Q: What chemical problem does this site pose?

A: The target, a putative bacterial acetyltransferase, presents aromatic and aliphatic side chains bordered by acidic ones. A binder has to cover the greasy surface while accommodating those charges.

Q: Here are the sequences.

Target: MNSFISDISASEYQEVVDVWEPSVRATHDFLQEEDIAYFKPLILEHYLDAVQLKAWRDEKNKILGFSGVADGNLEMLFIHPDSRGKGIGKTLLEYSITYLNVTKVDVNEQNEQAVGFYLKQGFTQIGRSEKDPTGKPYPILHLQLNP

Starting 94-residue minibinder: SAEEFLKEYEEKIKRVYEEELKEFREENGDKDERGEEKIREVYKILLKDAKKVYEKIKNGELSEEEAKKIYEDELAELFESLLELIYWLRRLNN

This is the structural model for those sequences.
């Protein structure tokens, strides 16, 4: 099982972004092109260095999904849309829990599929923020494993 | 030297962080720990950036003068852009 999970080097960050971008476009009905153009360089140049990245790779070593962990928090979990439904997300999460000490994840309450996914994996809600700090109405559930 | 650059850059990052935190508290009070956590997260991102730039200078891949032009002149604006990024990414998180 873990033979498909491996480290991601900085030379692979563009491939990570090439998985991330289709994943968010497939799961969000409306995504502004201006936001992608503004934020994608910041992800590539700054954010990916700040999380511990792990890839799930196919037999040709292509990244089909990845996770990003920092300080016991699962900060990123993205699966290429063509590779969804194959258990990649569960495998990356189990790895993150077992080897990277993940115990916490914050998830948009309105993303019912993601909430259901984490609850099935044993996370429980320990809190809720009604609005994000920008004041926008995106309620965030604070989930924790074995509180 | 690369070490002197790192020390100076980390001090500038700390100053920007402290100013952002002060402004946040003035607007929102001390009761919004979630917002303060995100400001600290950006601070940590920029500290990791500083170490990355330090390694490039030490390895001869980047001069101190080039680093100052690229990484110091717009630090407050970069801080705010990264804070916006963090909130944006959380809306998209699976």
């Amino acid at each position: 099982m873990n033979s498909f999970i491996s480290d991601i080097s900085a030379s692979e960050y563009q491939e990570v972004v090439d998985v991330w971008e289709p994943s968010v476009r497939a799961t969000h009905d409306f995504l502004q092109e201006e936001d992608i153009a503004y934020f994608k360089p910041l992800i590539l140049e700054h954010y990916l260095d700040a999380v511990q990245l792990k890839a799930w790779r196919d037999e040709k070593n292509k990244i089909l999904g990845f996770s990003g962990v920092a300080d016991g928090n699962l900060e990123m979990l993205f699966i290429h849309p063509d590779s969804r439904g194959k258990g990649i997300g569960k495998t990356l999460l189990e790895y993150s829990i077992t080897y990277l000490n993940v115990t916490k994840v914050d998830v948009n309450e309105q993303n019912e599929q993601a909430v259901g996914f984490y609850l099935k994996q044993g996370f429980t809600q320990i809190g809720r923020s009604e609005k994000d700090p920008t004041g926008k109405p995106y309620p965030i559930l604070h989930l924790q494993l074995n509180p | 030297s690369a070490e002197e650059f790192l020390k100076e850059y980390e001090e500038k990052i700390k100053r920007v962080y402290e100013e952002e935190l002060k402004e946040f508290r003035e607007e929102n009070g001390d009761k919004d720990e979630r917002g303060e956590e995100k400001i600290r997260e950006v601070y940590k991102i920029l500290l990791k950036d500083a170490k990355k730039v330090y390694e490039k200078i030490k390895n001869g891949e980047l001069s101190e003068e080039e680093a100052k032009k690229i990484y110091e002149d717009e630090l407050a604006e970069l801080f705010e852009s990264l804070l916006e990024l963090i909130y944006w990414l959380r809306r998209l998180n699976n």

Where do the structures and outcomes come from?

A: Both are computed, and neither is measured in an experiment. Each variant is compared with the current lead, initially the starting design, which meets the target through its second helix, fourth helix and tail.

Q: What does R91S do in the binder's fourth helix?

A: It is predicted to be tolerated. Serine gives up a salt bridge to the target's D132 but still touches Y138. It also removes a positive charge beside the target's K136, which may offset the loss. The lead stands.

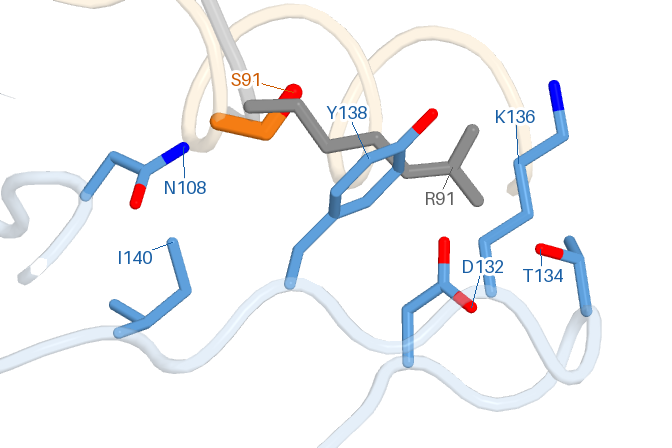
R91S near target D132, K136 and Y138, with the old side chain gray, the new one orange and target residues blue. These views use one predicted model apiece and draw its polar contacts as dashes; the text goes by what most predictions agree on, which may be fewer bonds.

Q: And R34S/I45W/N93R?

A: This variant is predicted to be severely damaging and is dropped. In the second helix, S34 only grazes the target's H142, and W45 keeps A50 but loses H46 and Y47, where isoleucine rested. The binder's K44 also loses its salt bridge to target D71. In the tail, R93 adds hydrogen bonds to the target backbone at L74 and E75, apparently too little compensation. No single swap can be blamed.

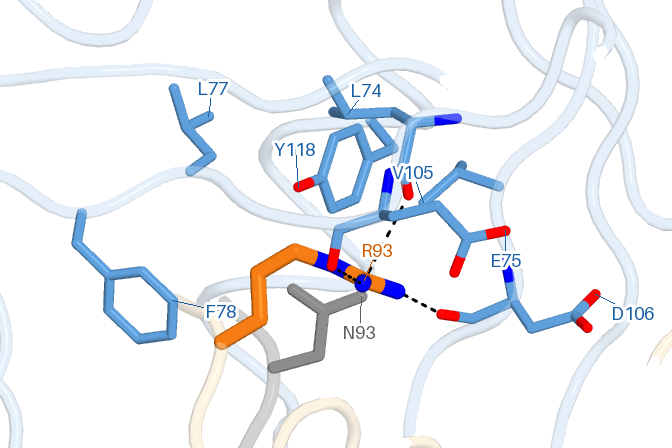
N93R with target L74, E75 and D106.

Q: How does E41W/K48R/Y87L fare?

A: The prediction is neutral, so the lead stays. W41 replaces an acid near the target's E75 and lies against Y47, V51, A70 and E75. R48 hydrogen-bonds to the backbone of target D49, while L87 keeps P133 but loses T134. Gains and losses may cancel.

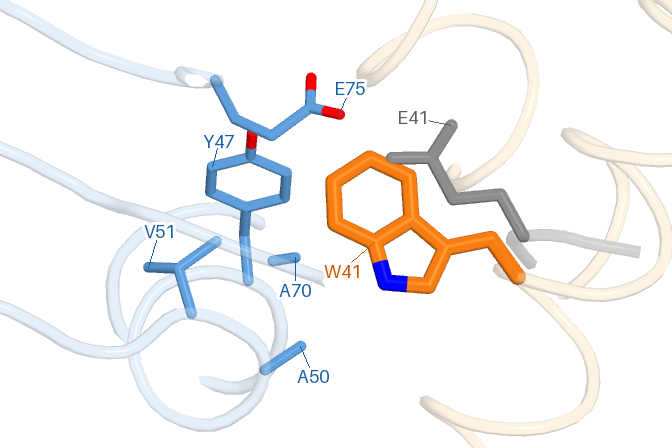
E41W with target Y47, V51, A70 and E75.

Q: What about L85I, in the fourth helix?

A: Heavy damage is predicted, and leucine stays. Both side chains touch the target's F39, L42, I43 and Y47, so the contacts do not explain it. Isoleucine branches closer to the backbone, which might suit the helix or this hydrophobic patch less well.

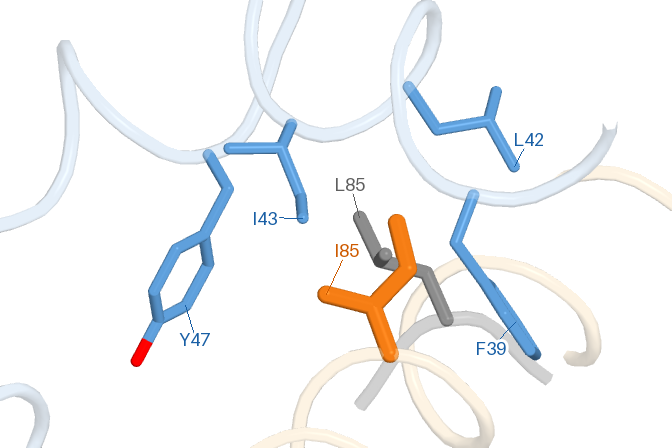
L85I among target F39, L42, I43 and Y47.

Q: What happens with K52H, in the second helix?

A: It is predicted to be tolerated, without displacing the lead. Lysine forms a salt bridge with the target's D49 and a hydrogen bond to the E45 backbone. Histidine loses both, though the binder's K48 now leans on that aspartate. These polar links seem dispensable.

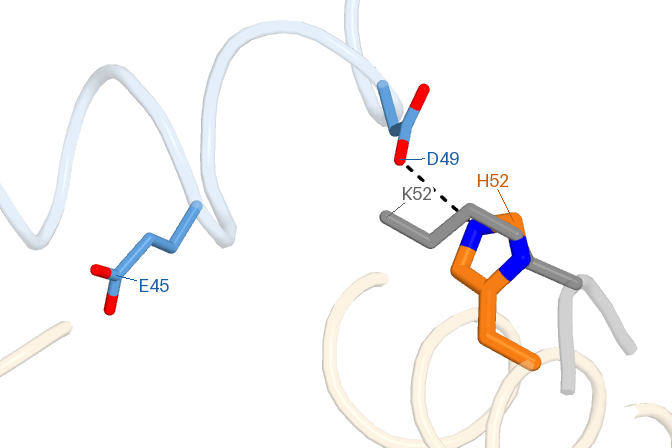
K52H beside target E45 and D49.

Q: And K52R?

A: Essentially no change is predicted. Arginine retains the positive charge and the salt bridge to target D49, but not the bond to E45. The lead keeps its lysine.

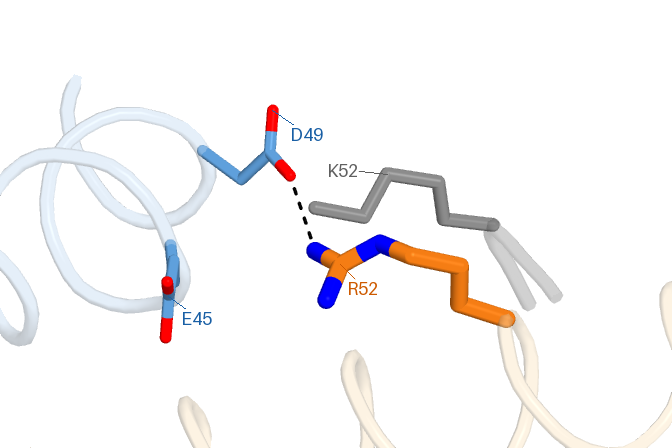
K52R beside target E45 and D49.

Q: What does L78E do?

A: The swap is predicted to be tolerated but is not adopted. Leucine in the fourth helix rests on the target's H46, which glutamate hardly reaches. That contact is probably peripheral.

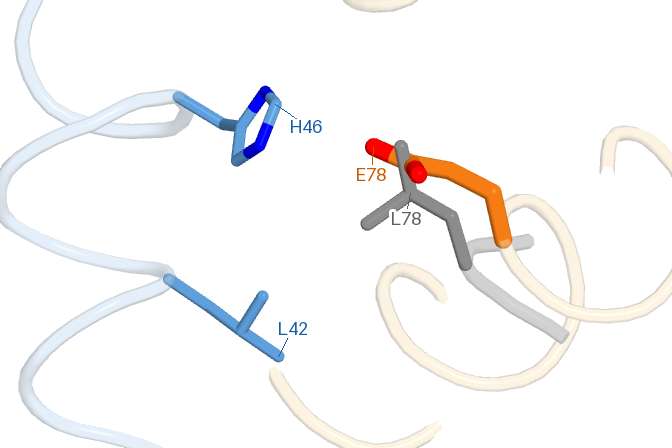
L78E near target L42 and H46.

Q: And L82E, one turn along?

A: That one is predicted to be strongly damaging and is discarded. Leucine touches the target's L42 and H46, and glutamate keeps only H46. The likely cost is placing a charge against hydrophobic surface, where it would have to shed water.

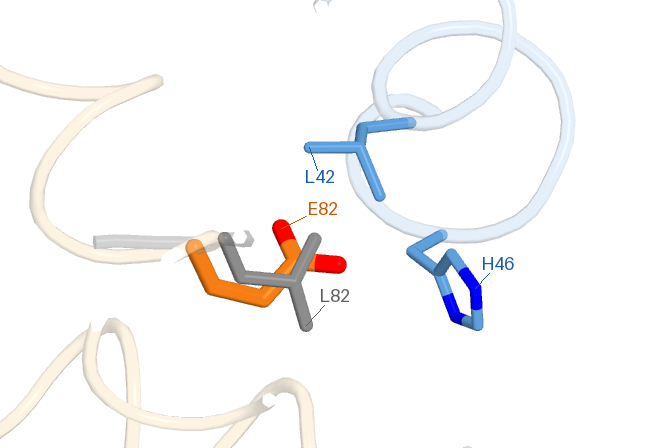
L82E near target L42 and H46.

Q: What comes of K44R/K51E/E84K?

A: The combination is predicted to be advantageous and becomes the current lead. R44 preserves the salt bridge to target D71, position 51 has no stable target contact either way, and K84 lies on F39 as glutamate did. These contacts leave the gain unexplained. Lysine might suit the acidic surroundings better, but no swap is isolated.

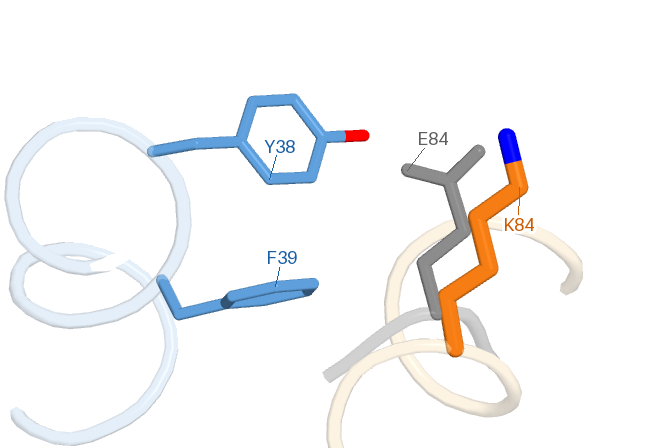
E84K beside target Y38 and F39.

Q: On that background, what about K38F/K52R/Y87H?

A: It is predicted to make little difference, and the lead holds. F38, in the binder's second helix, forfeits salt bridges to the target's E75 and D106, while the binder's R90 picks up one to E75, perhaps compensating. R52 and H87 keep their predecessors' contacts.

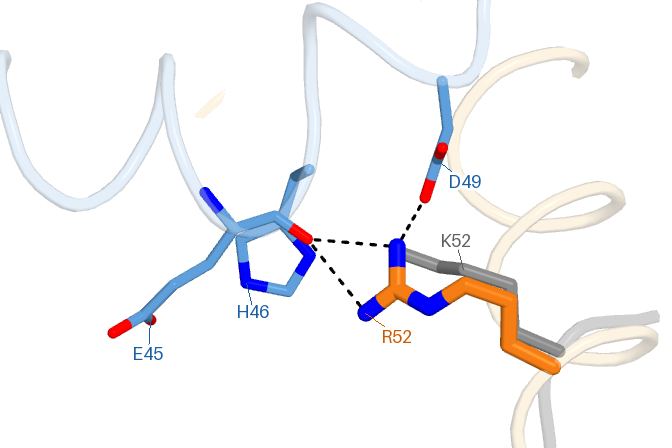
K52R with target E45, H46 and D49.

Q: How about R34E/L85M/L89Y?

A: These swaps are predicted to be tolerated together, though none is kept. E34 trades a salt bridge with target D106 for a like-charge approach, but escapes the positive K104 and hydrogen-bonds to S129 and H142. Flexible, unbranched M85 retains leucine's partners. Y89 extends beyond the target's W20 and Y47 to I43, M76 and F78, so there appears to be room for a ring.

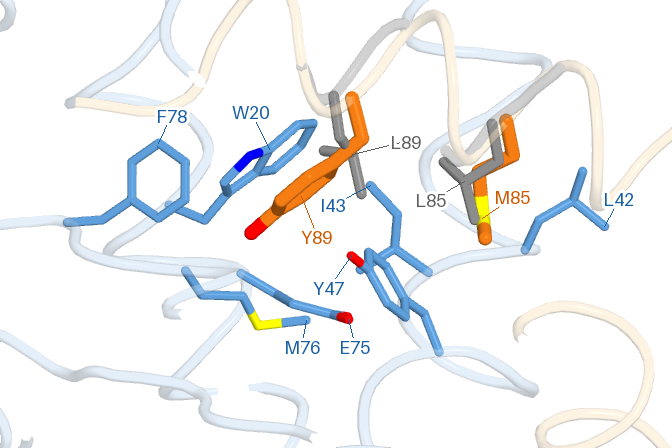
L89Y and L85M with target W20, I43, Y47, M76 and F78.

Q: What does R91S do in the current lead?

A: Again the prediction is neutral, and arginine stays. Serine loses the salt bridge to target D132 and a backbone hydrogen bond to N108, avoids the charge of K136, and still touches Y138. Two backgrounds now suggest that this bridge is optional.

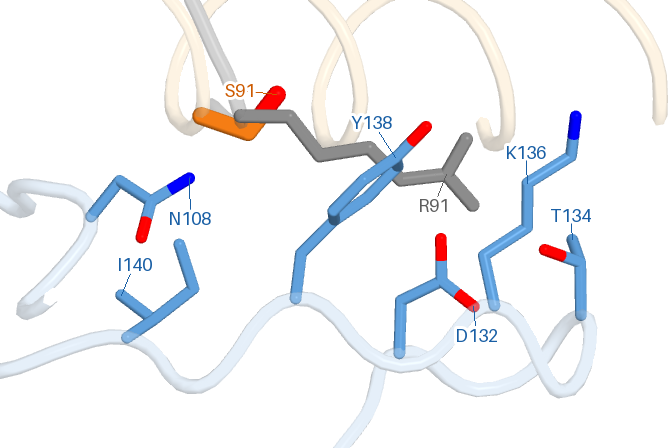
R91S with target N108, D132, K136 and Y138.

Q: And E41Q/L89Y/L92E?

A: The predicted effect is very damaging, so the lead is unchanged. Q41 hydrogen-bonds to the target's E75, but the binder shifts, and neither Y89 nor E92 holds a lasting contact. L92 had nestled against the target's V24, H28, F30 and L31. Since Y89 is tolerated in another combination, a charge in that largely hydrophobic pocket is the main suspect, though it is not tested alone.

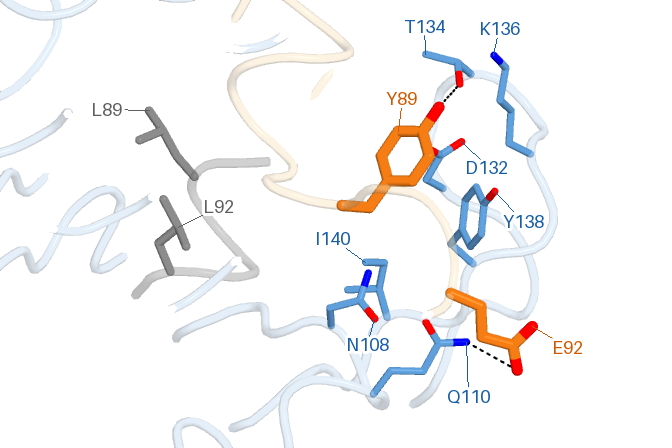
L92E and L89Y, with the old binder laid onto the new pose and target N108, D132 and Y138 drawn.

Q: What does E41L do?

A: This swap is predicted to be advantageous, giving a new lead. Glutamate sat near the like-charged E75 of the target, whereas leucine rests against it, plausibly replacing repulsion with packing. The binder's R34 and R91 also rearrange their hydrogen bonds. Tryptophan and glutamine remove the charge too without an overall gain, but both come with other swaps.

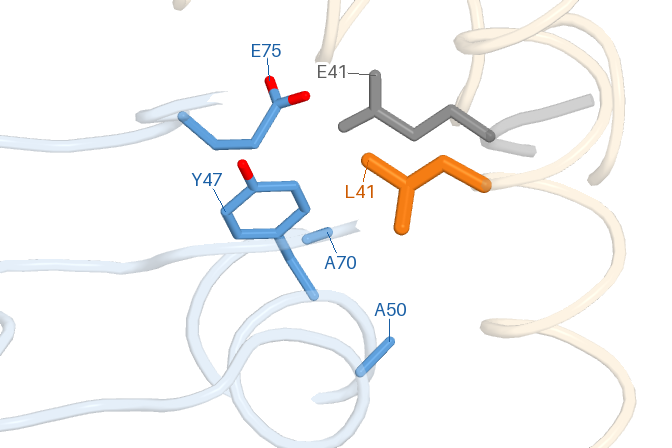
E41L with target Y47, A70 and E75.

Q: And W88F, in the fourth helix?

A: It is predicted to be tolerated, with tryptophan remaining in the lead. The smaller ring loses the target's I36 but keeps W20, L31, D35 and F39, which is apparently enough.

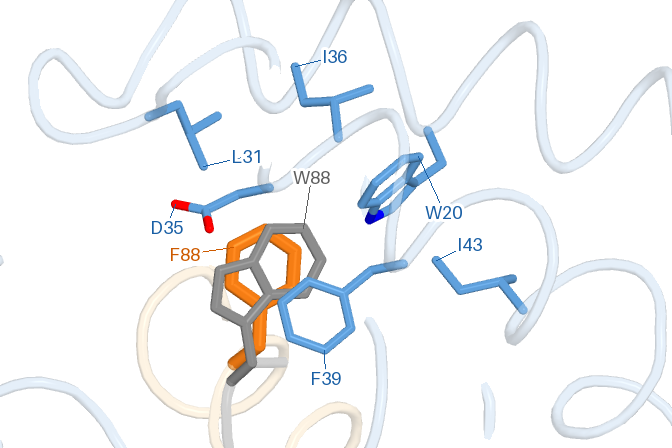
W88F among target W20, L31, D35, I36 and F39.

Q: Which design comes out best overall?

A: The one carrying E41L/K44R/K51E/E84K, which is predicted to improve on the start and has a confidently modelled interface.

Its sequence: SAEEFLKEYEEKIKRVYEEELKEFREENGDKDERGEEKIRLVYRILLKDAEKVYEKIKNGELSEEEAKKIYEDELAELFESLLKLIYWLRRLNN

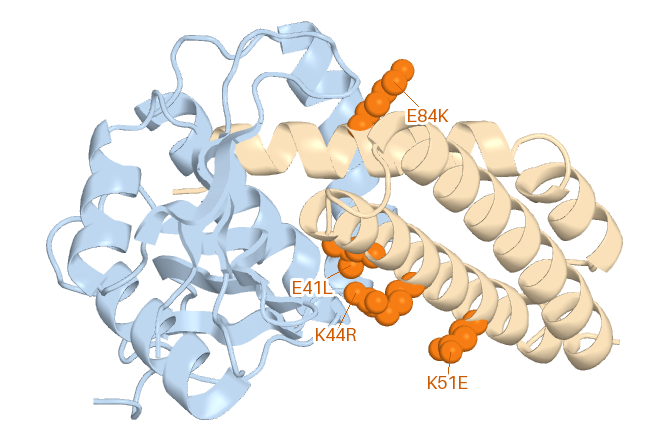
The final complex, with the target pale blue, the binder pale orange and side chains that differ from the start as orange spheres.

Q: So what does this target want from a binder?

A: The predictions favor a hydrophobic face on the fourth helix: leucine at 82 by the target's H46, leucine at 85 against F39, L42, I43 and Y47, an aromatic at 88 and a bulky residue at 89 by W20, and probably leucine at 92. On the second helix, they favor leucine over glutamate at 41, beside the target's E75. The best design also keeps I45 against the target's H46 and Y47, and pairs R44 with D71 and R90 with D106, although these are not tested individually.

Binder positions 52, 78 and 91 look permissive. The changes to avoid are isoleucine at 85, glutamate at 82 and, less certainly, glutamate at 92 and the R34S/I45W/N93R combination. The shape and nonpolar character of the central side chains appear to matter more than the outlying salt bridges.